The target is a CMP/dCMP-type deaminase domain-containing protein from an unclassified member of the Parcubacteria group.

Target sequence: MNKNRTARDFVIDIASRSPCRIRVAAVLSDNHGIFSWGWNHPAPDGSGVHAEEHAISRANRRRLKGSRLTVFGARRKNEAPVTARPCKDFCLLLALKYGIAVIEYGTKSGTWIVEKLGYVRAR

Starting nanobody, numbered sequentially along the chain: QVQLVESGGGPVEAGGSLRLSCAASGRTSSIVLMAWFRQAPGKEREFLSVLKWSDGTTSIADSVKGRFTMSRDPAKITVYLQMNGLKPEDTAVYYCAALRPLPTGSPLEREYKVDWGQGTQVTVSS

This is the structural model for those sequences.
């Protein structure tokens, strides 16, 4: 059984679970593998839930520090990739809050942008 | 190359209030986020709040929601933590952090640095 499925492959697969016009999914991983995932959706009260928030809310909080957050988006209409640009401030805010070390997201051209946070002298 | 100086800590009685300040100096024009953390003896550093520099919006940890408020003075590159209804369990060293982008040579890779202050002690007596 091969278990070399990457967070990038997994996040693309799960984006189809989103009911939104722009489907967004997020995956959390570390050196031991993928440990949480989520997708954007409306909450029962009608408010929107970001894919990143959904993935974090389901995560083992002890694994978030030093983790990698992988985000992918596509249009529901034709499944065309979009630049899944998490609002720069939103994802950076979440990364700082939870100690996430790396954020990466897919682009409409099929490339990935990687954002690394350096928590130097973090004592 | 950002220096952060926290101030405003000290002893306070339970139920009291303190206002912490964190002044940033150096290469401050690129700061995108500023945040407050605390660390009690023997515990891991705990996130308290973060402020987005561009518009001043904040997010605050559930554990202190309703008691602590973060704000800024954009003219001084300074953030504040207003702490009300203080409890003995709030006793900790309080740290300020700033996040800024680093120059890169690649449009596909972006790096950010988190700078920390030295901390200010808050001690809440019962």
């Amino acid at each position: 059984m091969n278990k070399n499925r990457t967070a990038r492959d997994f996040v693309i697969d799960i984006a189809s679970r989103s009911p939104c016009r722009i489907r967004v999914a997020a995956v959390l991983s570390d050196n031991h593998g993928i440990f949480s995932w989520g997708w954007n959706h409306p909450a029962p009260d009608g408010s929107g839930v970001h894919a990143e928030e959904h993935a974090i809310s389901r995560a083992n909080r002890r694994r978030l520090k030093g983790s990698r957050l992988t985000v992918f988006g596509a249009r529901r209409k034709n499944e065309a990739p979009v630049t899944a640009r998490p609002c720069k401030d939103f994802c950076l805010l979440l990364a700082l809050k939870y100690g996430i070390a790396v954020i990466e997201y897919g682009t409409k051209s099929g490339t990935w942008i990687v954002e690394k946070l350096g928590y130097v002298r973090a004592r | 190359q950002v220096q952060l100086v926290e101030s405003g800590g000290g002893p306070v009685e339970a139920g009291g209030s303190l206002r912490l300040s964190c002044a940033a100096s150096g290469r401050t024009s690129s700061i995108v986020l500023m945040a407050w953390f605390r660390q009690a003896p023997g515990k891991e550093r705990e996130f308290l709040s973060v402020l987005k520099w561009s518009d001043g919006t904040t997010s605050i940890a559930d554990s202190v929601k309703g008691r602590f408020t973060m704000s800024r003075d954009p003219a001084k590159i300074t953030v504040y933590l207003q702490m009300n209804g203080l409890k003995p369990e709030d006793t900790a060293v309080y740290y300020c952090a700033a996040l800024r982008p680093l120059p890169t040579g690649s449009p596909l890779e972006r790096e950010y640095k988190v700078d920390w202050g030295q901390g200010t002690q808050v001690t809440v007596s019962s």

All structures and binding effects here are computed rather than measured.

## Trial 1: V32L/R110H/V114Y

Is V32L/R110H/V114Y in the nanobody a help, a hindrance, or neither for binding?

Result: A large predicted hindrance, so the starting nanobody remains the working design. In its CDR3 loop, Arg110 forms a salt bridge with target Glu115, and Val114 rests against target Leu96 and Tyr119. Both also hydrogen-bond to the target's backbone, while binder Val32 makes no consistent contact. The variant cannot be placed reliably, and no single mutation can be blamed.

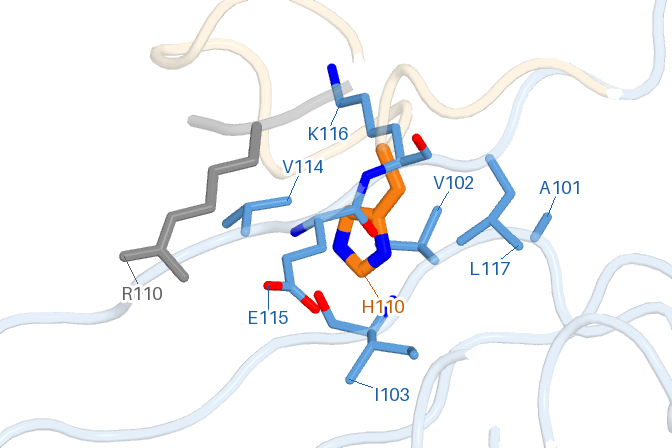
R110H, overlaid on the earlier design's pose near target Val114, Glu115 and Lys116, with the old side chain gray, the new one orange and target residues blue. The close-ups each come from a single predicted structure, whose polar contacts are dashed; only those that persist from model to model count as bonds in the text.

## Trial 2: E109V

Does E109V cost us any binding?

Result: No, predicted binding improves, and E109V joins the working design. Glutamate and valine at this CDR3 position both only graze target Val114 and Lys116. Binder Leu99 gains a contact with target Leu92, but nothing local explains the improvement.

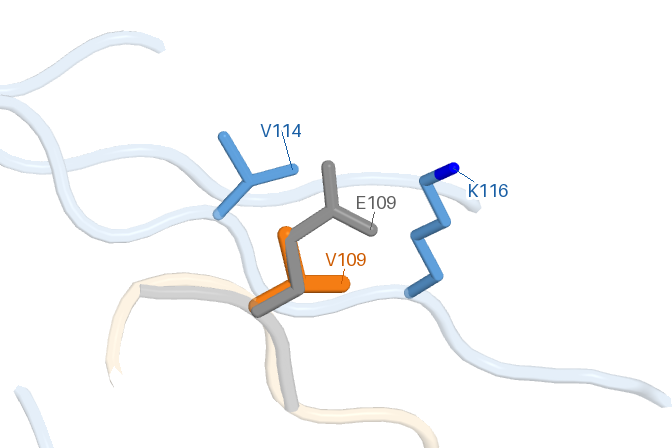
E109V beside target Val114 and Lys116.

## Trial 3: Y112K

Does Y112K retain, exceed, or fall short of the working design's binding?

Result: It is predicted to fall far short. Binder Tyr112 lies against target Leu92 and Glu115, with backbone hydrogen bonds to target Lys116 and Gly118. Lysine leaves no dependable pose, probably because a flexible, charged chain cannot replace the ring's broad packing surface.

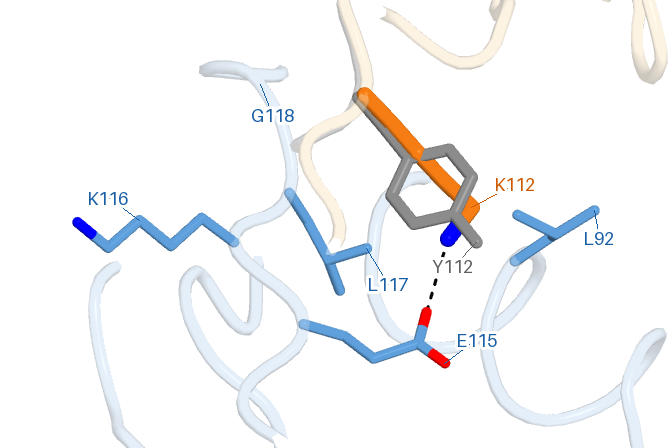
Y112K with target Leu92 and Glu115 through Gly118.

## Trial 4: L108N

Is binding tighter, looser, or the same with L108N?

Result: Looser, by prediction. This CDR3 residue keeps its backbone hydrogen bond to target Val114 and adds contact with target Ile113, while binder Leu99 loses target Leu92. A short polar side chain may suit the spot poorly, though the contacts give no clear reason.

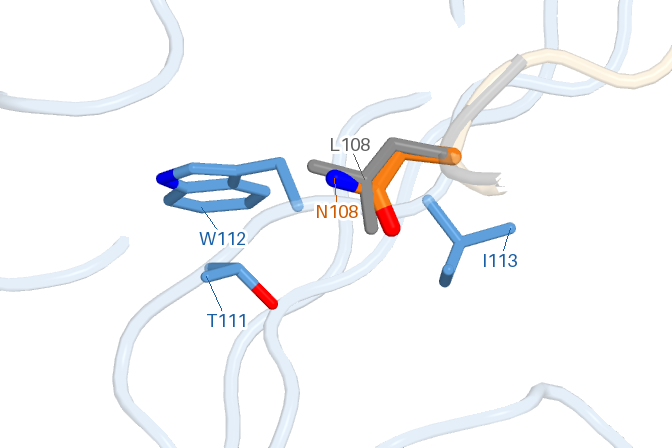
L108N near target Thr111, Trp112 and Ile113.

## Trial 5: K52Y/K113N/V114Q

Does K52Y/K113N/V114Q help binding, hinder it, or neither?

Result: It hinders predicted binding. In CDR2, Tyr52 trades lysine's salt bridge with target Asp89 for a hydrogen bond and adds contact with target Lys88. Binder residue 113 stays peripheral, while Gln114 shifts its backbone pairing from target Gly118 to Val120. The lost charge pair or a polar amide beside target Leu96 could each contribute.

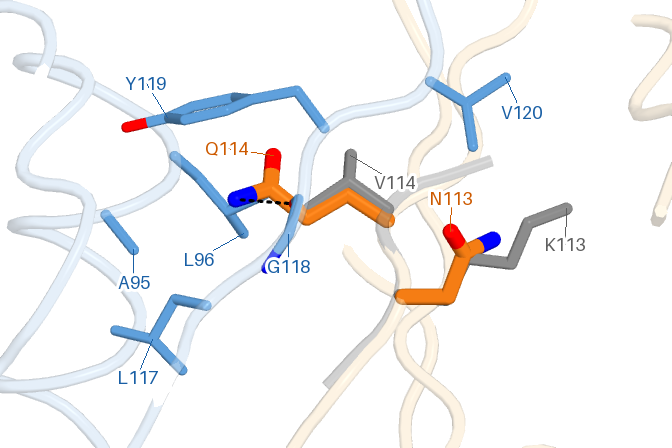
V114Q and K113N near target Leu96, Gly118, Tyr119 and Val120.

## Trial 6: V114Y

Is there a binding cost to V114Y alone?

Result: Yes, a large computed loss. The binder's new tyrosine touches target Leu96 and Val120, but gives up valine's contact with target Tyr119 and backbone bond to target Gly118. Binder Leu33 and Leu99 also lose hydrophobic contacts, suggesting that the ring is too bulky to let its neighbors settle.

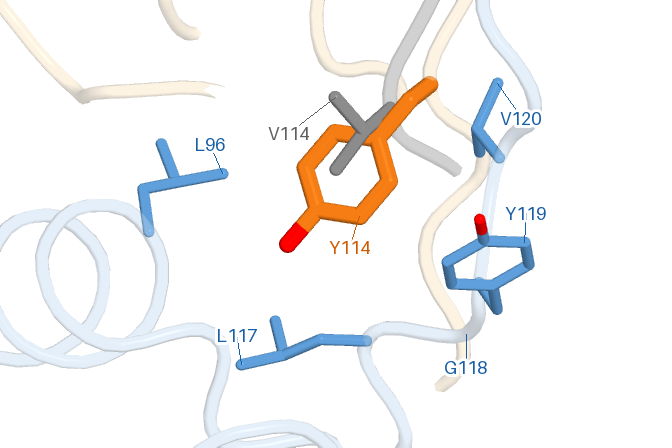
V114Y among target Leu96 and Leu117 through Val120.

## Trial 7: L108Y/E111Y/K113S

Does L108Y/E111Y/K113S match, exceed, or fall short of the working design?

Result: It exceeds it in predicted binding, and all three CDR3 mutations carry forward. Tyr108 keeps the backbone bond and reaches target Thr111. Tyr111 lies against target Lys116, which glutamate only brushed, and Ser113 remains marginal. The aromatic rings plausibly add packing along the target strand, but their effects are not isolated.

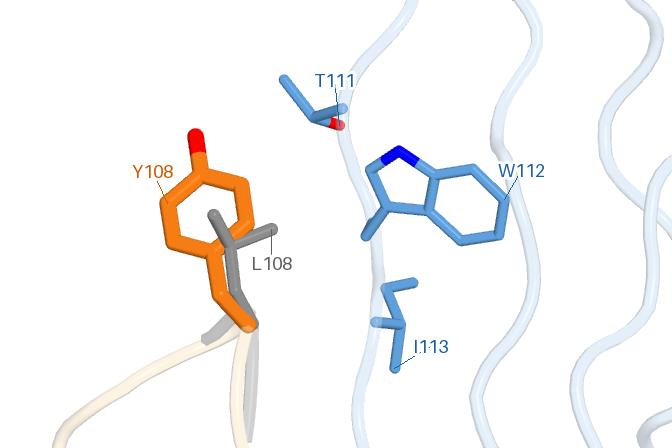
L108Y beside target Thr111, Trp112 and Ile113.

## Trial 8: S29G

What is the verdict on S29G: tighter, looser, or the same?

Result: About the same in the model, so the working design keeps serine. Neither residue at this CDR1 position holds a contact with the target, which fits the lack of effect.

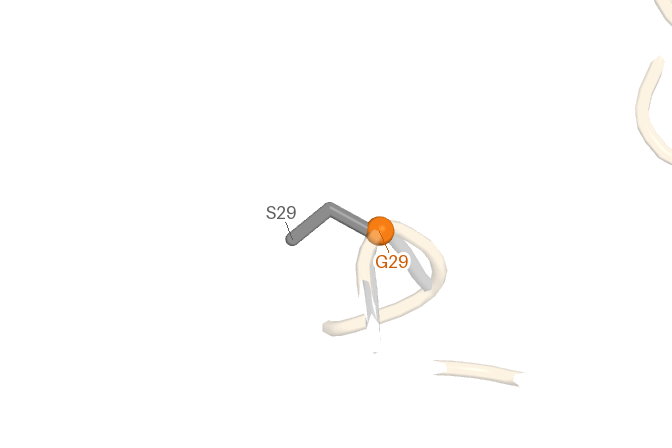
S29G, with no target residue close enough to draw.

## Trial 9: L99D/Y108G

Is L99D/Y108G a help, a hindrance, or neither?

Result: A severe hindrance to predicted binding. Binder Leu99 and Tyr108 normally touch target Leu117 and Thr111 respectively, and the variant has no trustworthy pose. Aspartate would bring charge to a greasy patch, while glycine removes a side chain and may loosen CDR3. Either could be responsible.

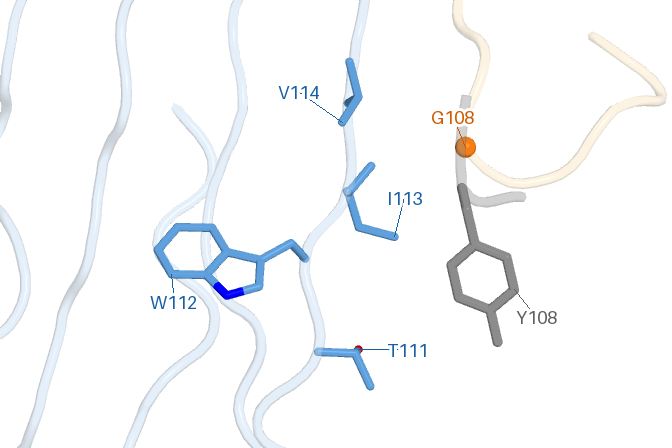
Y108G near target Thr111 through Val114.

## Trial 10: R110T/Y112K

Do we give up any binding with R110T/Y112K?

Result: Yes, a great deal, by prediction. In the working design, Arg110 hydrogen-bonds to target Tyr105 and pairs with target Glu115, which binder Tyr112 also hydrogen-bonds. The variant's placement is uncertain. Since Y112K was very damaging alone, this says little about threonine.

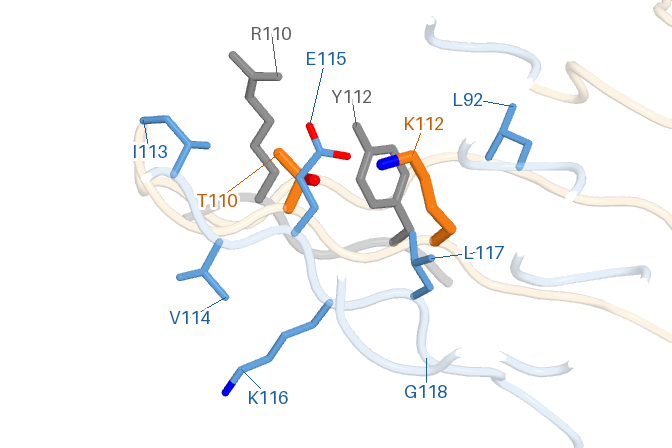
Y112K and R110T with target Leu92 and Ile113 through Gly118.

## Trial 11: V32Y/A35F/Y112F

Does V32Y/A35F/Y112F retain, exceed, or fall short of the working design's binding?

Result: Modelled binding falls far short. In CDR1, Tyr32 gains target Lys88, Asp89 and Leu92, and Phe35 adds target Leu93 to alanine's contact with Leu96. However, binder Leu33 loses target Leu92, Leu93 and Leu96, perhaps crowded out by the new rings. Binder Phe112 also lacks the hydroxyl to bond with target Glu115, so the cause remains open.

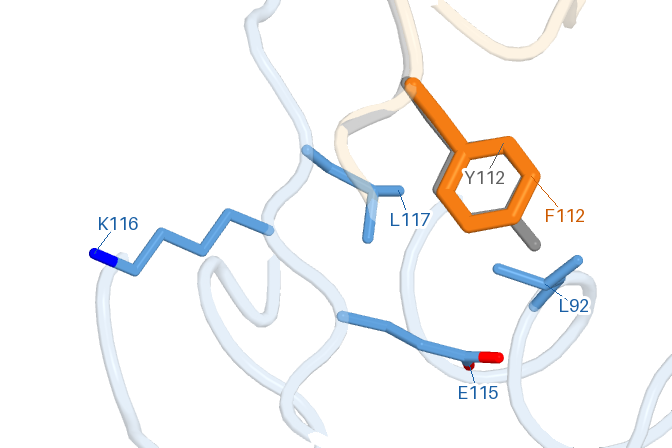
Y112F beside target Leu92, Glu115, Lys116 and Leu117.

## Trial 12: V50N

Does V50N make binding tighter, looser, or no different?

Result: Looser, as computed. Both side chains at this CDR2 position touch target Leu93, but binder Ala35 loses target Leu96. An amide is probably a poorer partner than valine for a leucine, which offers it no side-chain hydrogen bond.

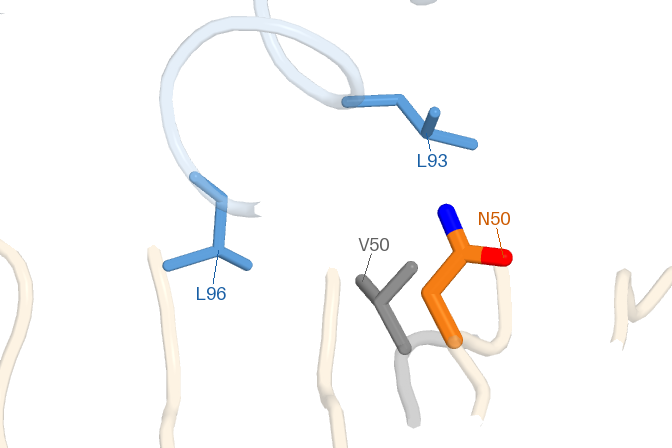
V50N near target Leu93 and Leu96.

## Trial 13: T58I/R100V

Does T58I/R100V help, hinder, or do neither?

Result: It helps predicted binding, and both mutations enter the working design. Neither position 58 in CDR2 nor 100 in CDR3 engages the target consistently, before or after. Binder Leu99 regains target Leu92, so the effect may be indirect, but the contacts do not settle it.

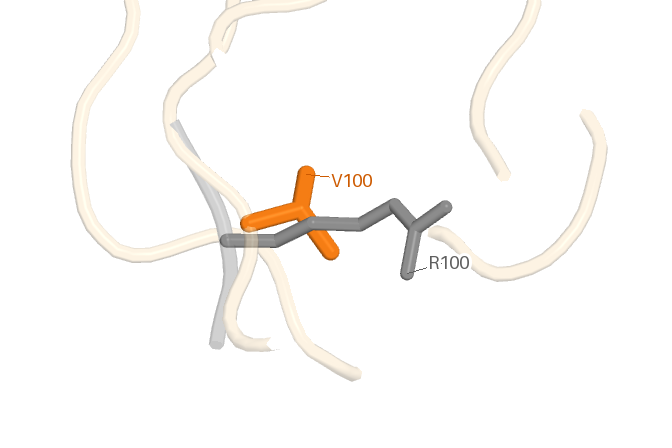
R100V, with no target residue near enough to show.

## Trial 14: S59D/L99Y

Does S59D/L99Y cost anything in binding?

Result: Yes, the predicted loss is large. Binder Asp59 forms a salt bridge with target Lys97, which serine only skimmed, and Tyr99 meets target Leu96 instead of Leu92 and Leu117. The pose shifts, and binder Val114 loses its hold on target Gly118 and Tyr119. New charge pairing apparently cannot compensate for a displaced CDR3.

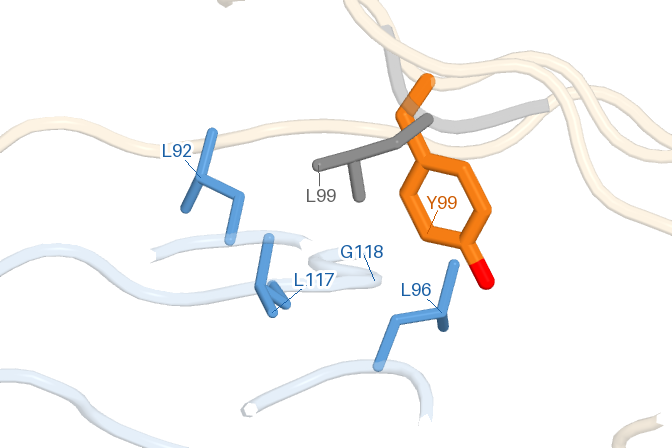
L99Y among target Leu92, Leu96, Leu117 and Gly118.

## Trial 15: Y108R

Does Y108R keep, exceed, or fall short of the working design's binding?

Result: It roughly keeps predicted binding and is not adopted. Arginine preserves the backbone bond to target Val114 and touches target Thr111, suggesting that a ring is optional here. Binder Val109 loses target Lys116 and binder Arg110 loses its salt bridge, without evident net cost.

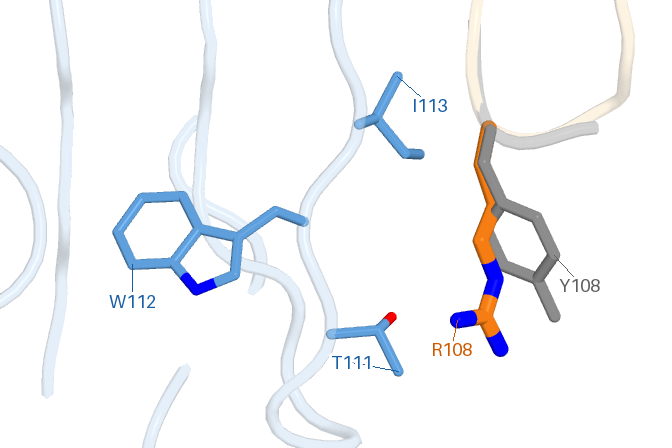
Y108R beside target Thr111, Trp112 and Ile113.

## Trial 16: V32A/Y108R/Y111T

Tighter, looser, or the same with V32A/Y108R/Y111T?

Result: Binding is expected to be looser. Binder Ala32 loses the contact valine now makes with target Asp89, Thr111 scarcely reaches target Lys116, and framework Trp116 leaves target Arg121. Because Y108R alone was neutral, lost packing from one or both smaller side chains is the likelier cause.

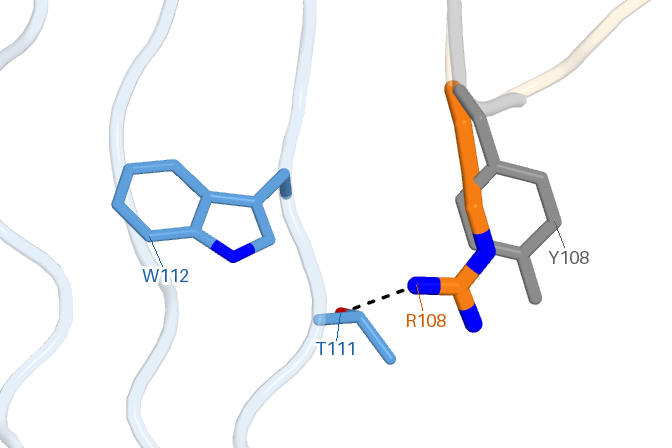
Y108R near target Thr111 and Trp112.

## Trial 17: V32R/P107V/Y108M

Is V32R/P107V/Y108M a help, a hindrance, or neither?

Result: Neither, really, in the prediction, and the working design stands. Binder Arg32 adds a salt bridge with target Asp89, and position 107 still only grazes target Ile113. Binder Met108 keeps the backbone bond and touches target Thr111 and Ile113, while Val109 loses target Lys116. These changes may be minor or may cancel.

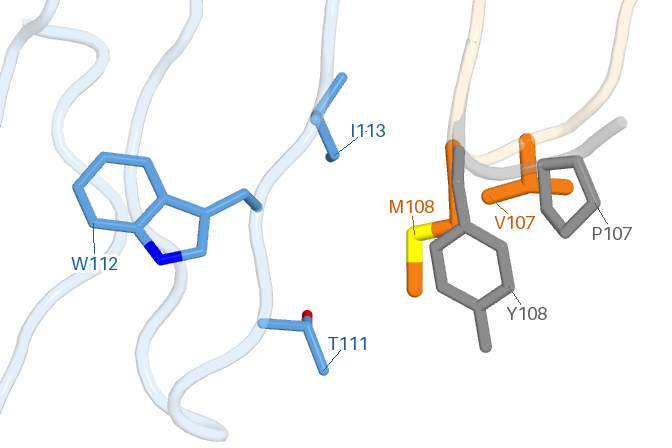
Y108M and P107V near target Thr111, Trp112 and Ile113.

## Trial 18: L99N/V114I

Is any binding lost with L99N/V114I?

Result: Yes, computed binding drops sharply. Binder Asn99 keeps target Leu92 but loses Leu117. Binder Ile114 still touches target Leu96 but loses Tyr119 and the backbone bond to Gly118. Polarity at the first position or extra bulk at the second could be unseating the loop.

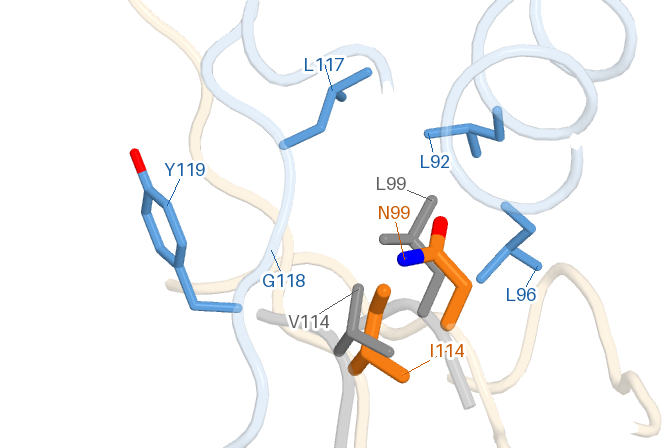
V114I and L99N with target Leu92, Leu96 and Leu117 through Tyr119.

## What the target wants

The best design comes from trial 13. It carries T58I/R100V/L108Y/E109V/E111Y/K113S and is predicted to bind far better than the start, with a confidently modelled interface.

Final sequence: QVQLVESGGGPVEAGGSLRLSCAASGRTSSIVLMAWFRQAPGKEREFLSVLKWSDGTISIADSVKGRFTMSRDPAKITVYLQMNGLKPEDTAVYYCAALVPLPTGSPYVRYYSVDWGQGTQVTVSS

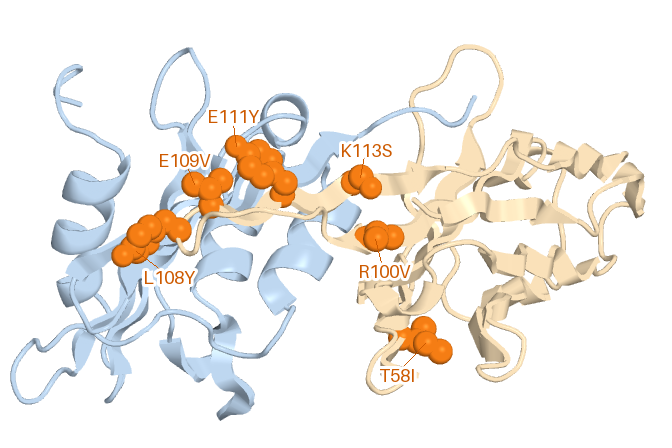
The whole final complex, with the target pale blue, the binder pale orange and side chains that differ from the start as orange spheres.

The predictions favor a CDR3 whose backbone, at positions 108, 110, 112 and 114, pairs with the target strand from Val114 to Gly118. Single mutations support keeping the binder's aromatic Tyr112 and compact Val114. Binder Arg110 and Tyr111 suit target Glu115 and Lys116, though they were only changed in combinations. Binder position 108 is more forgiving, accepting tyrosine, arginine and apparently methionine.

They also favor covering the target helix at Leu92, Leu93 and Leu96 with hydrophobic side chains, here binder Leu33, Phe37, Val50 and Leu99. In the binder, they argue against asparagine at 50 or 108, lysine at 112 and bulk at 114, and more tentatively against replacing Leu99 or crowding Leu33 with rings. Variants that add salt bridges to target Asp89 or Lys97 show no predicted gain, so preserving the backbone pairing and hydrophobic fit appears to come first.